Designing a minibinder against a PadR-domain protein

The target is a PadR N-terminal domain-containing protein from Actinomycetes, a member of a family of transcription regulators. The site is a largely helical surface with many nonpolar side chains.

Target sequence: MMPIRKQSKARARQYPAGNVRHCRRVPVDSLHVKADALRGHLDALLLAVLEDCPRHGYAIIEALQVRSGGVLSLPTGTVYPALRRLERAGYVESTWSTVAGRERRTYQLTADGRKTLAAERSTWAEFITTIGAFLSPQPGH

Starting minibinder, 69 residues: ERISLSPSMRNALADRVADLQLAQEANPSEERMAEIIFFVALAFLIVAPESAREFFREVRRRKRRRKAQ

Modelled complex:
Amino acid sequence: MMPIRKQSKARARQYPAGNVRHCRRVPVDSLHVKADALRGHLDALLLAVLEDCPRHGYAIIEALQVRSGGVLSLPTGTVYPALRRLERAGYVESTWSTVAGRERRTYQLTADGRKTLAAERSTWAEFITTIGAFLSPQPGH
Amino acid sequence: ERISLSPSMRNALADRVADLQLAQEANPSEERMAEIIFFVALAFLIVAPESAREFFREVRRRKRRRKAQ
């Protein structure tokens, strides 16, 4: 009963010399997001993504990534706990469905979730309008 | 409900975000620029989600033009 496998050779070929980059550009992410800075805003973001239609969890993550041009690439370990918080607070609800033999949990906003989103949206609208005015190419004179 | 940014304000924001991203890429230790870029993205996705995709596409286009110089 010895599960003997030959894997030592696969490792040696994993390092093609032609791709070595000792001083290759460091992939300092274009935007690193601290979990703490995002926590207070993640809830509003999830509510906004669910406003137009119900979505399962992976579709939420994909929508954020696509709509932000890759700026917001959130892991499942960040998104799903936030959805659970919103569900416990009564802002989001979920239903189970089976598609092609796979169970899929779909999330949607409640009436309270929509009201909360509207309040958050007003605050964010003031922010982006202020930033836009500051960044406008206006001569100071 | 949702606020629609004027095309001229949206274009001005795209210009400034493209400049900030290029400056941040040149000085990766500059955290304040990255934070500003992140909050602009967040605000767009919350306030004007239907325009967010086009906005970030325009940002990338402006970045490409500046790099081609």

The binder's second helix lies across the target's His41, Leu45, Leu72, Trp124 and Ile128. Its N-terminal loop and first helix follow the target from Ala125 to Leu135, and its third helix reaches the target's Ser68 and Val71. All structures and outcomes here are computed, with each change judged from a predicted interface and nothing measured. Changes always refer to the binder, and each mutant is made from the current lead, initially the starting design.

A12Y is worth a look, because it leaves predicted binding about where it was. Ala12, in the binder's first helix, only grazes the target's Leu135 and Ser136. Tyrosine hydrogen-bonds to the target's backbone at Gly132, Leu135 and Ser136 and rests against Pro137. These additions bring no clear benefit, perhaps because polar groups at an exposed edge are already satisfied by water. The change is not kept.

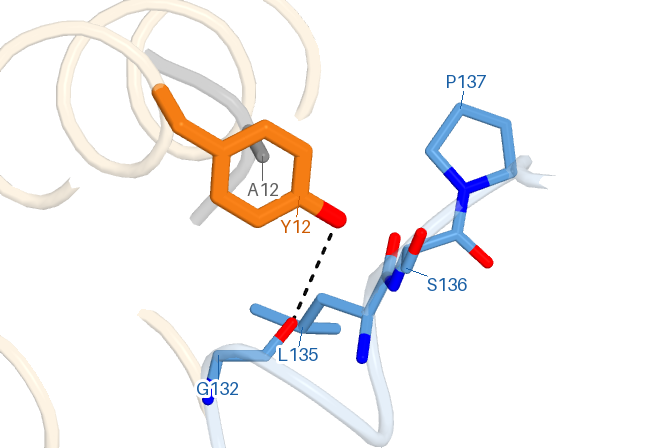
A12Y beside the target's Gly132, Leu135, Ser136 and Pro137, with the old side chain gray, the new one orange and target residues blue. The close-ups each come from a single predicted structure, whose polar contacts are dashed; the description keeps to bonds found in a majority of the models.

Next to the current lead, P28A+F38Y+I46Y+F56L is predicted to bind worse. Pro28 is a loop residue with no consistent target contact, but the binder's Phe38 lies against the target's Leu38 and Leu72, Ile46 against Ala44, Leu45 and Trp124, and Phe56 against Ser68 and Val71. The mutant has no reliable placement. Hydroxyls and altered shapes may suit these nonpolar contacts poorly, though no single change can be blamed.

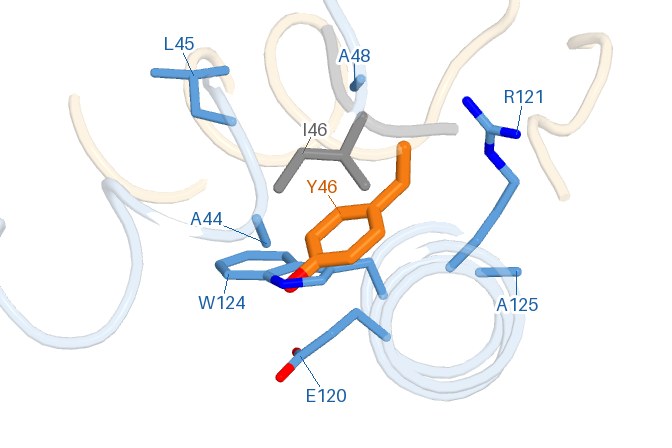
I46Y, laid onto the earlier design's pose, near the target's Ala44, Leu45, Arg121 and Trp124.

By the model's reckoning, L5N+I37M+L42S+F56S is a weaker binder than the current lead. The binder's Leu5 covers the target's Ile128, and its Leu42 sits among the target's His41, Leu45 and Trp124, while Ile37 has no stable partner. The docking becomes uncertain, plausibly because small polar groups at 5, 42 and 56 leave greasy target surface uncovered.

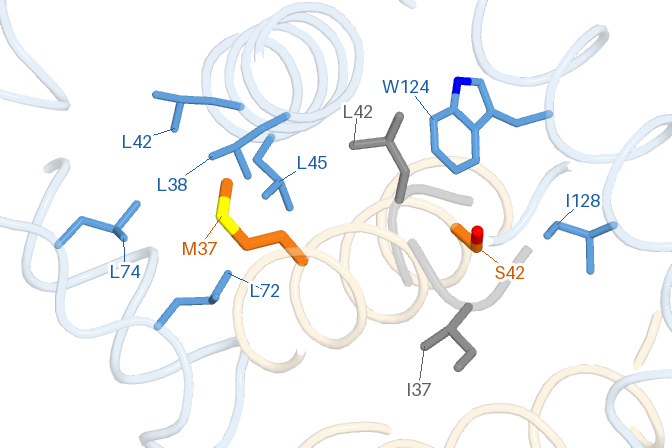
L42S and I37M near the target's Leu38, Leu45, Leu72 and Trp124.

I46M+F56T deserves attention, because it impairs predicted binding. Methionine is hydrophobic but more flexible than the binder's Ile46, and threonine offers far less surface than Phe56 lays against the target's Ser68 and Val71. No dependable pose emerges, and either change could be responsible.

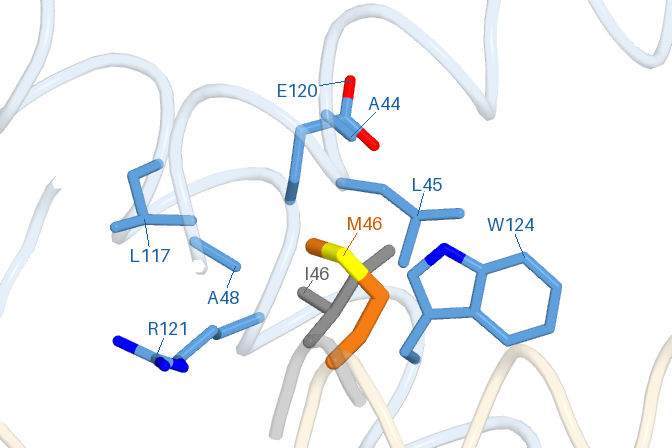
I46M among the target's Ala44, Leu45, Arg121 and Trp124.

Compared with the current lead, P49Y is expected to bind worse. Pro49, at the start of the binder's third helix, only brushes the target's Arg67 and Arg121, yet without it the model cannot place the binder with confidence. Such light contacts don't explain that. Proline may set the turn between the helices, or tyrosine may be too bulky.

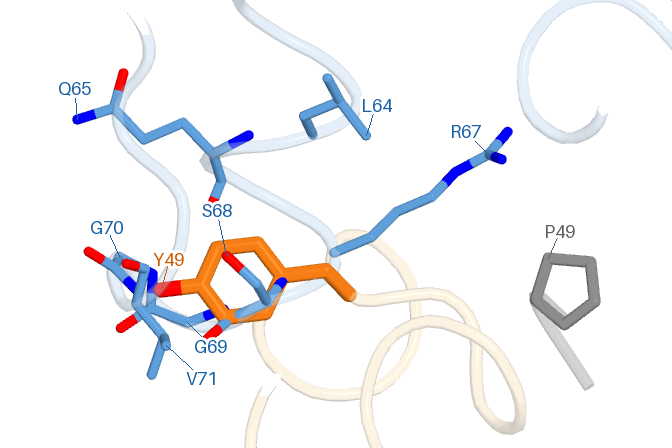
P49Y, laid onto the earlier design's pose, near the target's Leu64, Arg67, Ser68 and Val71.

The model rates I3F+Q24L+L42M+F56Q a weaker binder than the current lead. The binder's Gln24 makes no lasting contact, but Ile3 touches the target's Ala125, and Leu42 and Phe56 both belong to the interface. The pose is unresolved. A flexible chain at 42 or an amide at 56 could loosen the packing, but their effects can't be separated from the rest.

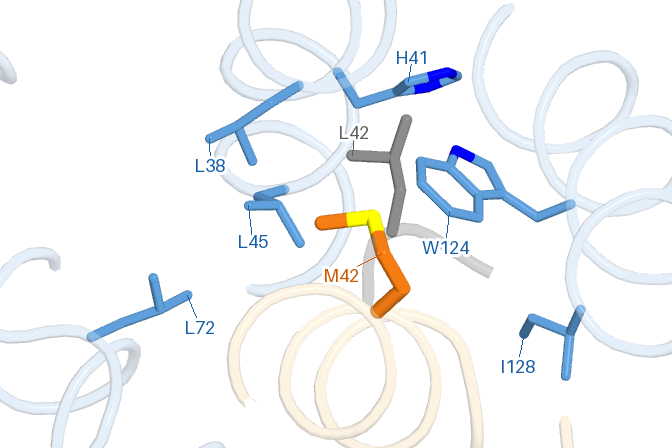
L42M among the target's His41, Leu45, Leu72 and Trp124.

F39L merits a look, because it hardly moves predicted binding. Phe39, in the binder's second helix, meets the target's His41, Trp124 and Phe127, whereas leucine reaches only Phe127. The binder shifts, its Ala41 leaving the target's Val71 and its Phe56 gaining Arg67. That adjustment may offset the missing ring. Phe39 stays.

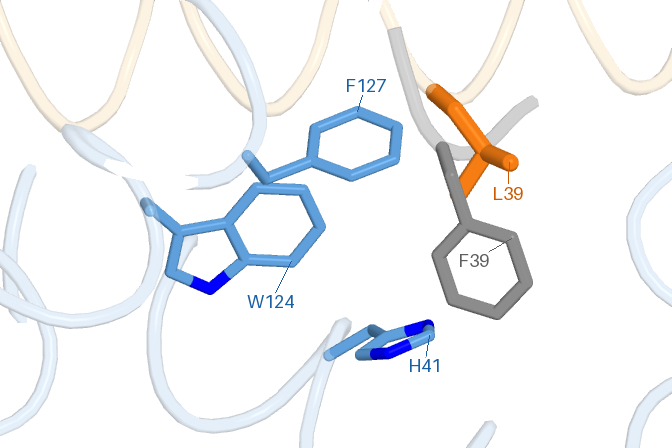
F39L beside the target's His41, Trp124 and Phe127.

Next to the current lead, I3L is predicted to bind about equally well. Both side chains rest on the target's Ala125 from the binder's N-terminal loop, so this small contact seems indifferent to where the chain branches. Ile3 stays.

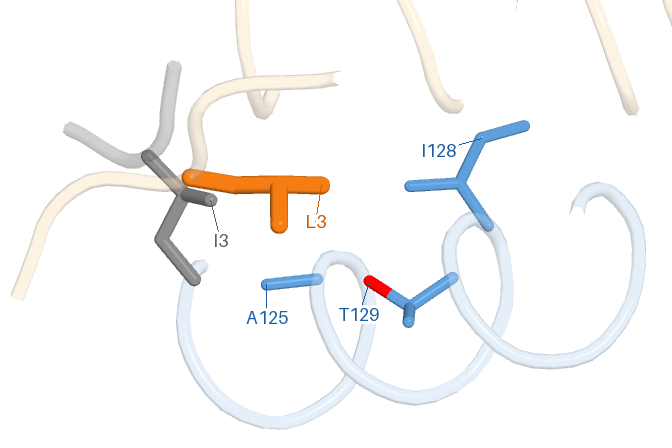
I3L near the target's Ala125, Ile128 and Thr129.

By the model's reckoning, M9L+L42I is a stronger binder than the current lead. In the binder's first helix, Leu9 settles onto the target's Gly132, which methionine only skimmed; glycine's lack of a side chain lets a neighbor come close. The binder's Ile42 keeps the target's His41, Leu45 and Trp124 and adds Leu72, although its Phe44 loses the target's Ile128. Either change may supply the gain, and both carry forward in the new lead.

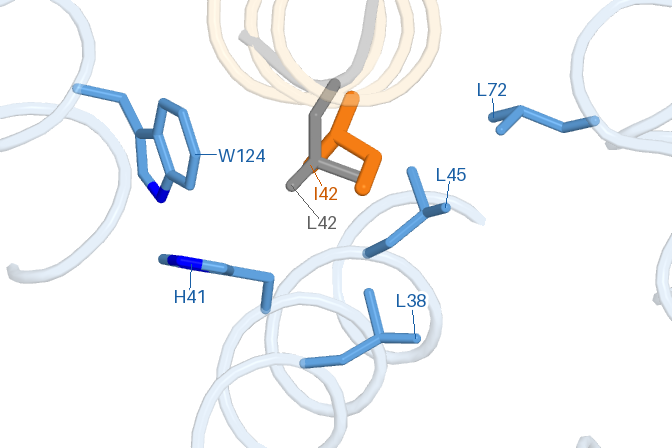
L42I among the target's Leu38, His41, Leu45, Leu72 and Trp124.

I3V is of interest, because predicted binding stays about level. Valine still reaches the target's Ala125, suggesting that a modest aliphatic side chain is enough here. The current lead is unchanged.

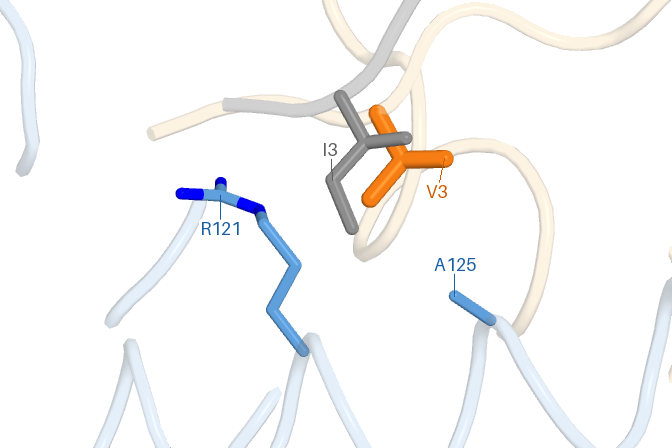
I3V near the target's Arg121 and Ala125.

Against the current lead, I42R is predicted to bind far worse. The binder's Ile42 is enclosed by the target's His41, Leu45, Leu72 and Trp124, and arginine leaves no credible pose. This change stands alone, so it is informative: a long, charged side chain probably costs too much to fit and bury in this mostly nonpolar pocket.

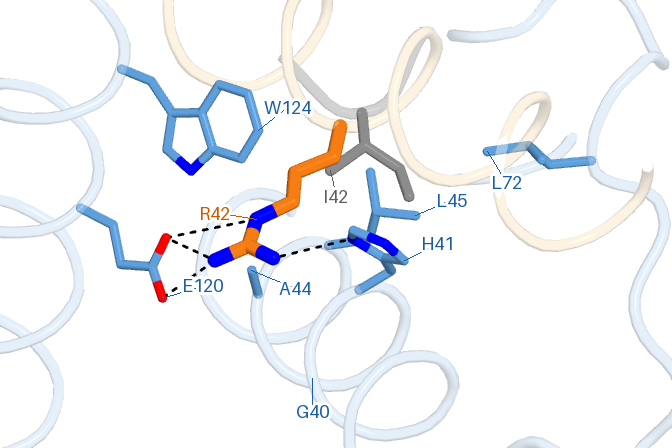
I42R near the target's His41, Leu45, Leu72, Glu120 and Trp124.

The model makes F39Y+I42L+A43S+I46D a much weaker binder than the current lead. All these positions face the target's Trp124 from the binder's second helix, and the mutant fails to dock consistently. Leucine at 42 was accommodated in the starting design, so the added polarity, especially a charge at 46, is the likelier cause, though none of it is tested separately.

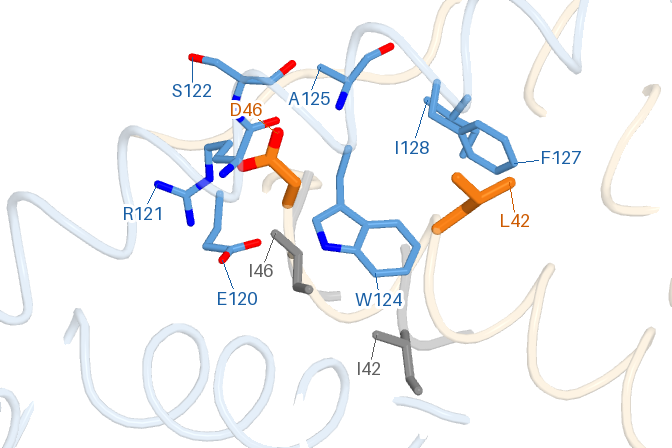
I46D and I42L, laid onto the earlier design's pose, near the target's Glu120, Arg121, Trp124 and Ile128.

I42F+F56Y is worth examining, because it sharply impairs predicted binding. It puts a ring where the binder's Ile42 fits between the target's Leu45 and Trp124, and adds a hydroxyl to the ring facing the target's Ser68 and Val71. The placement is no longer trustworthy. Crowding at 42 is plausible, but the tyrosine could also contribute.

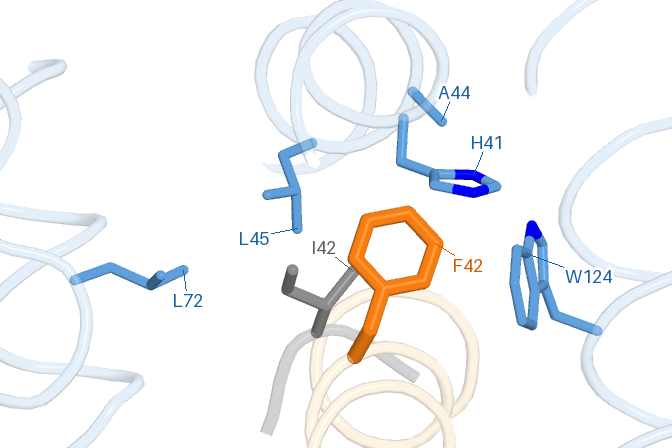
I42F among the target's His41, Ala44, Leu45, Leu72 and Trp124.

Next to the current lead, I3W+L9N+V47I+F56D is expected to bind far worse. It enlarges the binder's Ile3 and Val47, both against the target's Ala125, and makes polar the residues covering the target's Gly132 and Val71. With no settled pose to inspect, excess bulk and lost hydrophobic cover both remain possible causes.

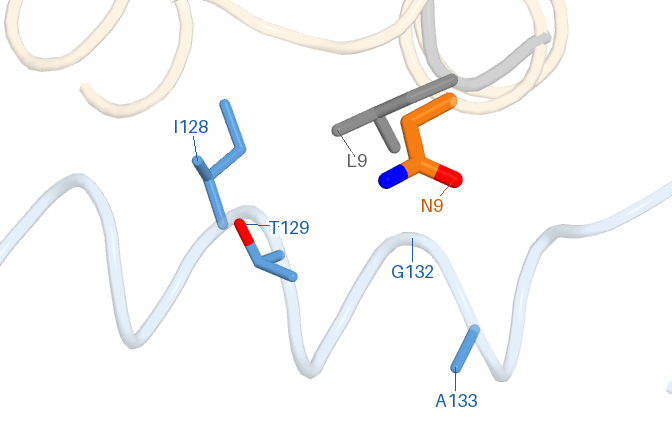
L9N, laid onto the earlier design's pose, near the target's Ile128, Thr129, Gly132 and Ala133.

By the model's reckoning, V47A is a much stronger binder than the current lead. At the end of the binder's second helix, alanine keeps valine's contacts with the target's Trp124 and Ala125. The binder's Ala43 gains the target's Phe127, Phe44 regains Ile128 and Phe56 picks up Arg67, while Ile37 loses Val71 and Ile42 loses Leu72. The smaller side chain probably lets the helix seat more snugly, and alanine also favors helices more than valine does. This becomes the current lead.

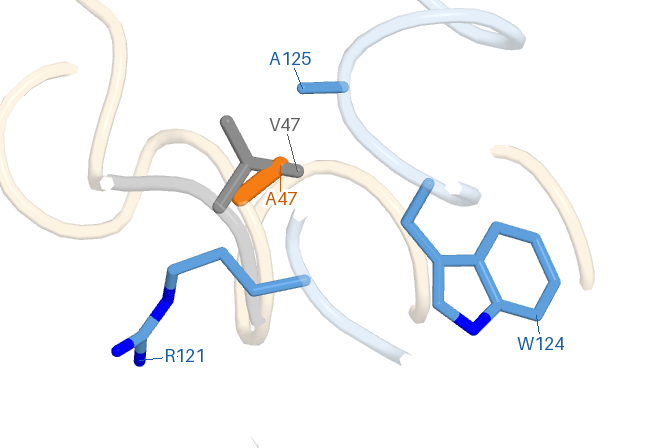
V47A beside the target's Arg121, Trp124 and Ala125.

R16S+P28V+E30D+I42N is instructive, because it greatly weakens predicted binding. The binder's Pro28 and Glu30 are loop residues without regular target contacts, Arg16 lies along the target's Leu135, and Ile42 meets His41 and Trp124. No convincing pose remains. An amide in the nonpolar pocket at 42 is a natural suspect, although it comes with other changes.

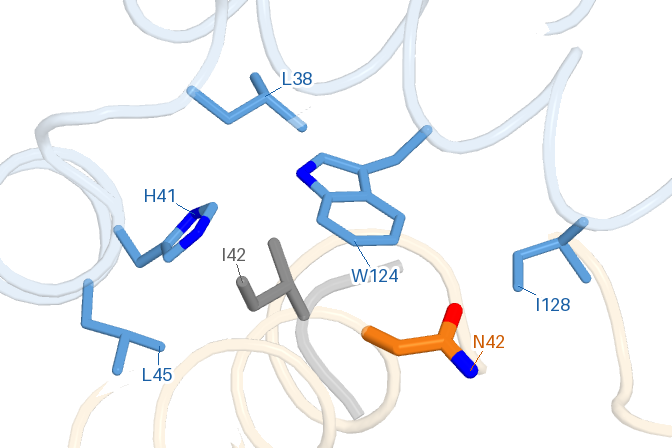
I42N among the target's Leu38, His41, Leu45 and Trp124.

Compared with the current lead, A12R+Q21K+L45I+R53E is predicted to bind better. The binder's Arg12 touches the target's Ser136 as alanine did, and Lys21, like glutamine, only grazes Val71. The binder's Ile45 keeps the target's Leu45 and Arg67 but gives up Leu72. Its Glu53 rests on the target's Val66, where arginine had no steady partner. Elsewhere, the binder's Ile37 regains Val71, while Leu13 loses Ile131 and Gly132 and Phe39 loses His41. Removing a positive charge near the target's Arg67 might help, but the contacts single out no cause. The whole set carries forward.

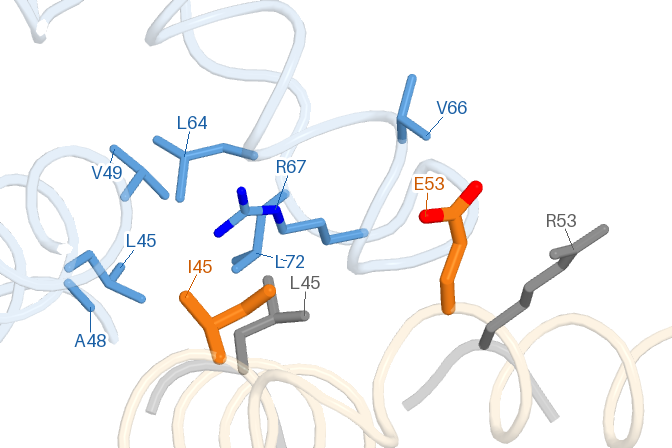
L45I and R53E near the target's Leu45, Val66, Arg67 and Leu72.

The model rates I3K+A43G a weaker binder than the current lead. Lysine loses the binder's hold on the target's Ala125, and glycine barely reaches Trp124 and Ile128, where Ala43 fitted against both and Phe127. The binder's Arg2 loses its salt bridge to the target's Glu51 and Leu13 leaves Ile128, though Phe39 gains His41 and Ile45 gains Ser68. Both changes remove nonpolar contact, and glycine may also loosen the helix. Neither is kept.

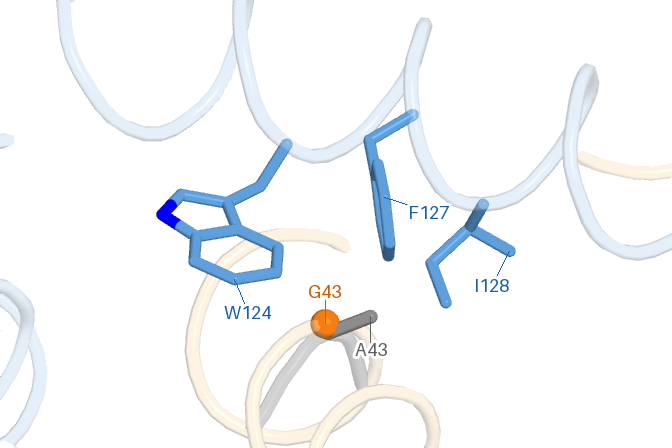
A43G facing the target's Trp124, Phe127 and Ile128.

The best design overall is therefore M9L+A12R+Q21K+L42I+L45I+V47A+R53E, with a confidently modelled interface and far better predicted binding than the start.

Final sequence: ERISLSPSLRNRLADRVADLKLAQEANPSEERMAEIIFFVAIAFIIAAPESAEEFFREVRRRKRRRKAQ

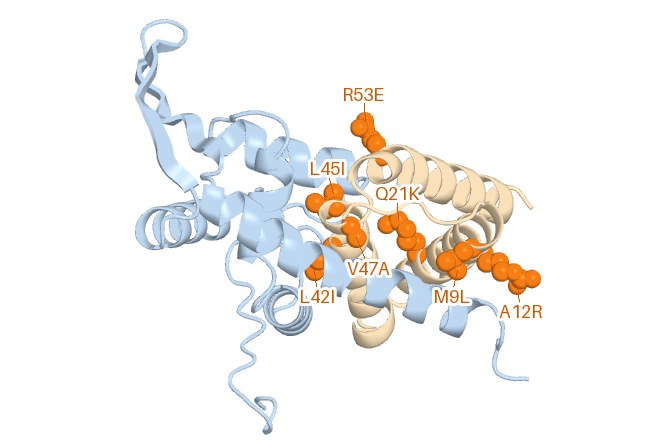
The whole final complex, with the target pale blue, the binder pale orange and the side chains that differ from the start as orange spheres.

For this target, the predictions favor a closely fitted hydrophobic helix across its Leu45, Trp124, Phe127 and Ile128. That means medium, branched aliphatic side chains at binder positions 42, 45 and 46, and alanines at 43 and 47, with the smaller side chain at 47 giving the clearest single gain. Phenylalanines at 38 and 39 extend the patch, though leucine is tolerated at 39. Around it, the favored design has a modest aliphatic residue at 3, and leucines at 5, 9 and 13 covering the target's Ile128 and Gly132.

The predictions also favor keeping Pro49 and Phe56. Every mutant replacing Phe56 fares worse, although each carries other changes. Avoid arginine at 42 and, on the less direct evidence of combined changes, polar or aromatic residues at 42 and 46 and glycine at 43. Charged residues fit best at the rim, as with the binder's Arg2 and Glu53, while extra hydrogen bonds from position 12 bring no clear predicted gain.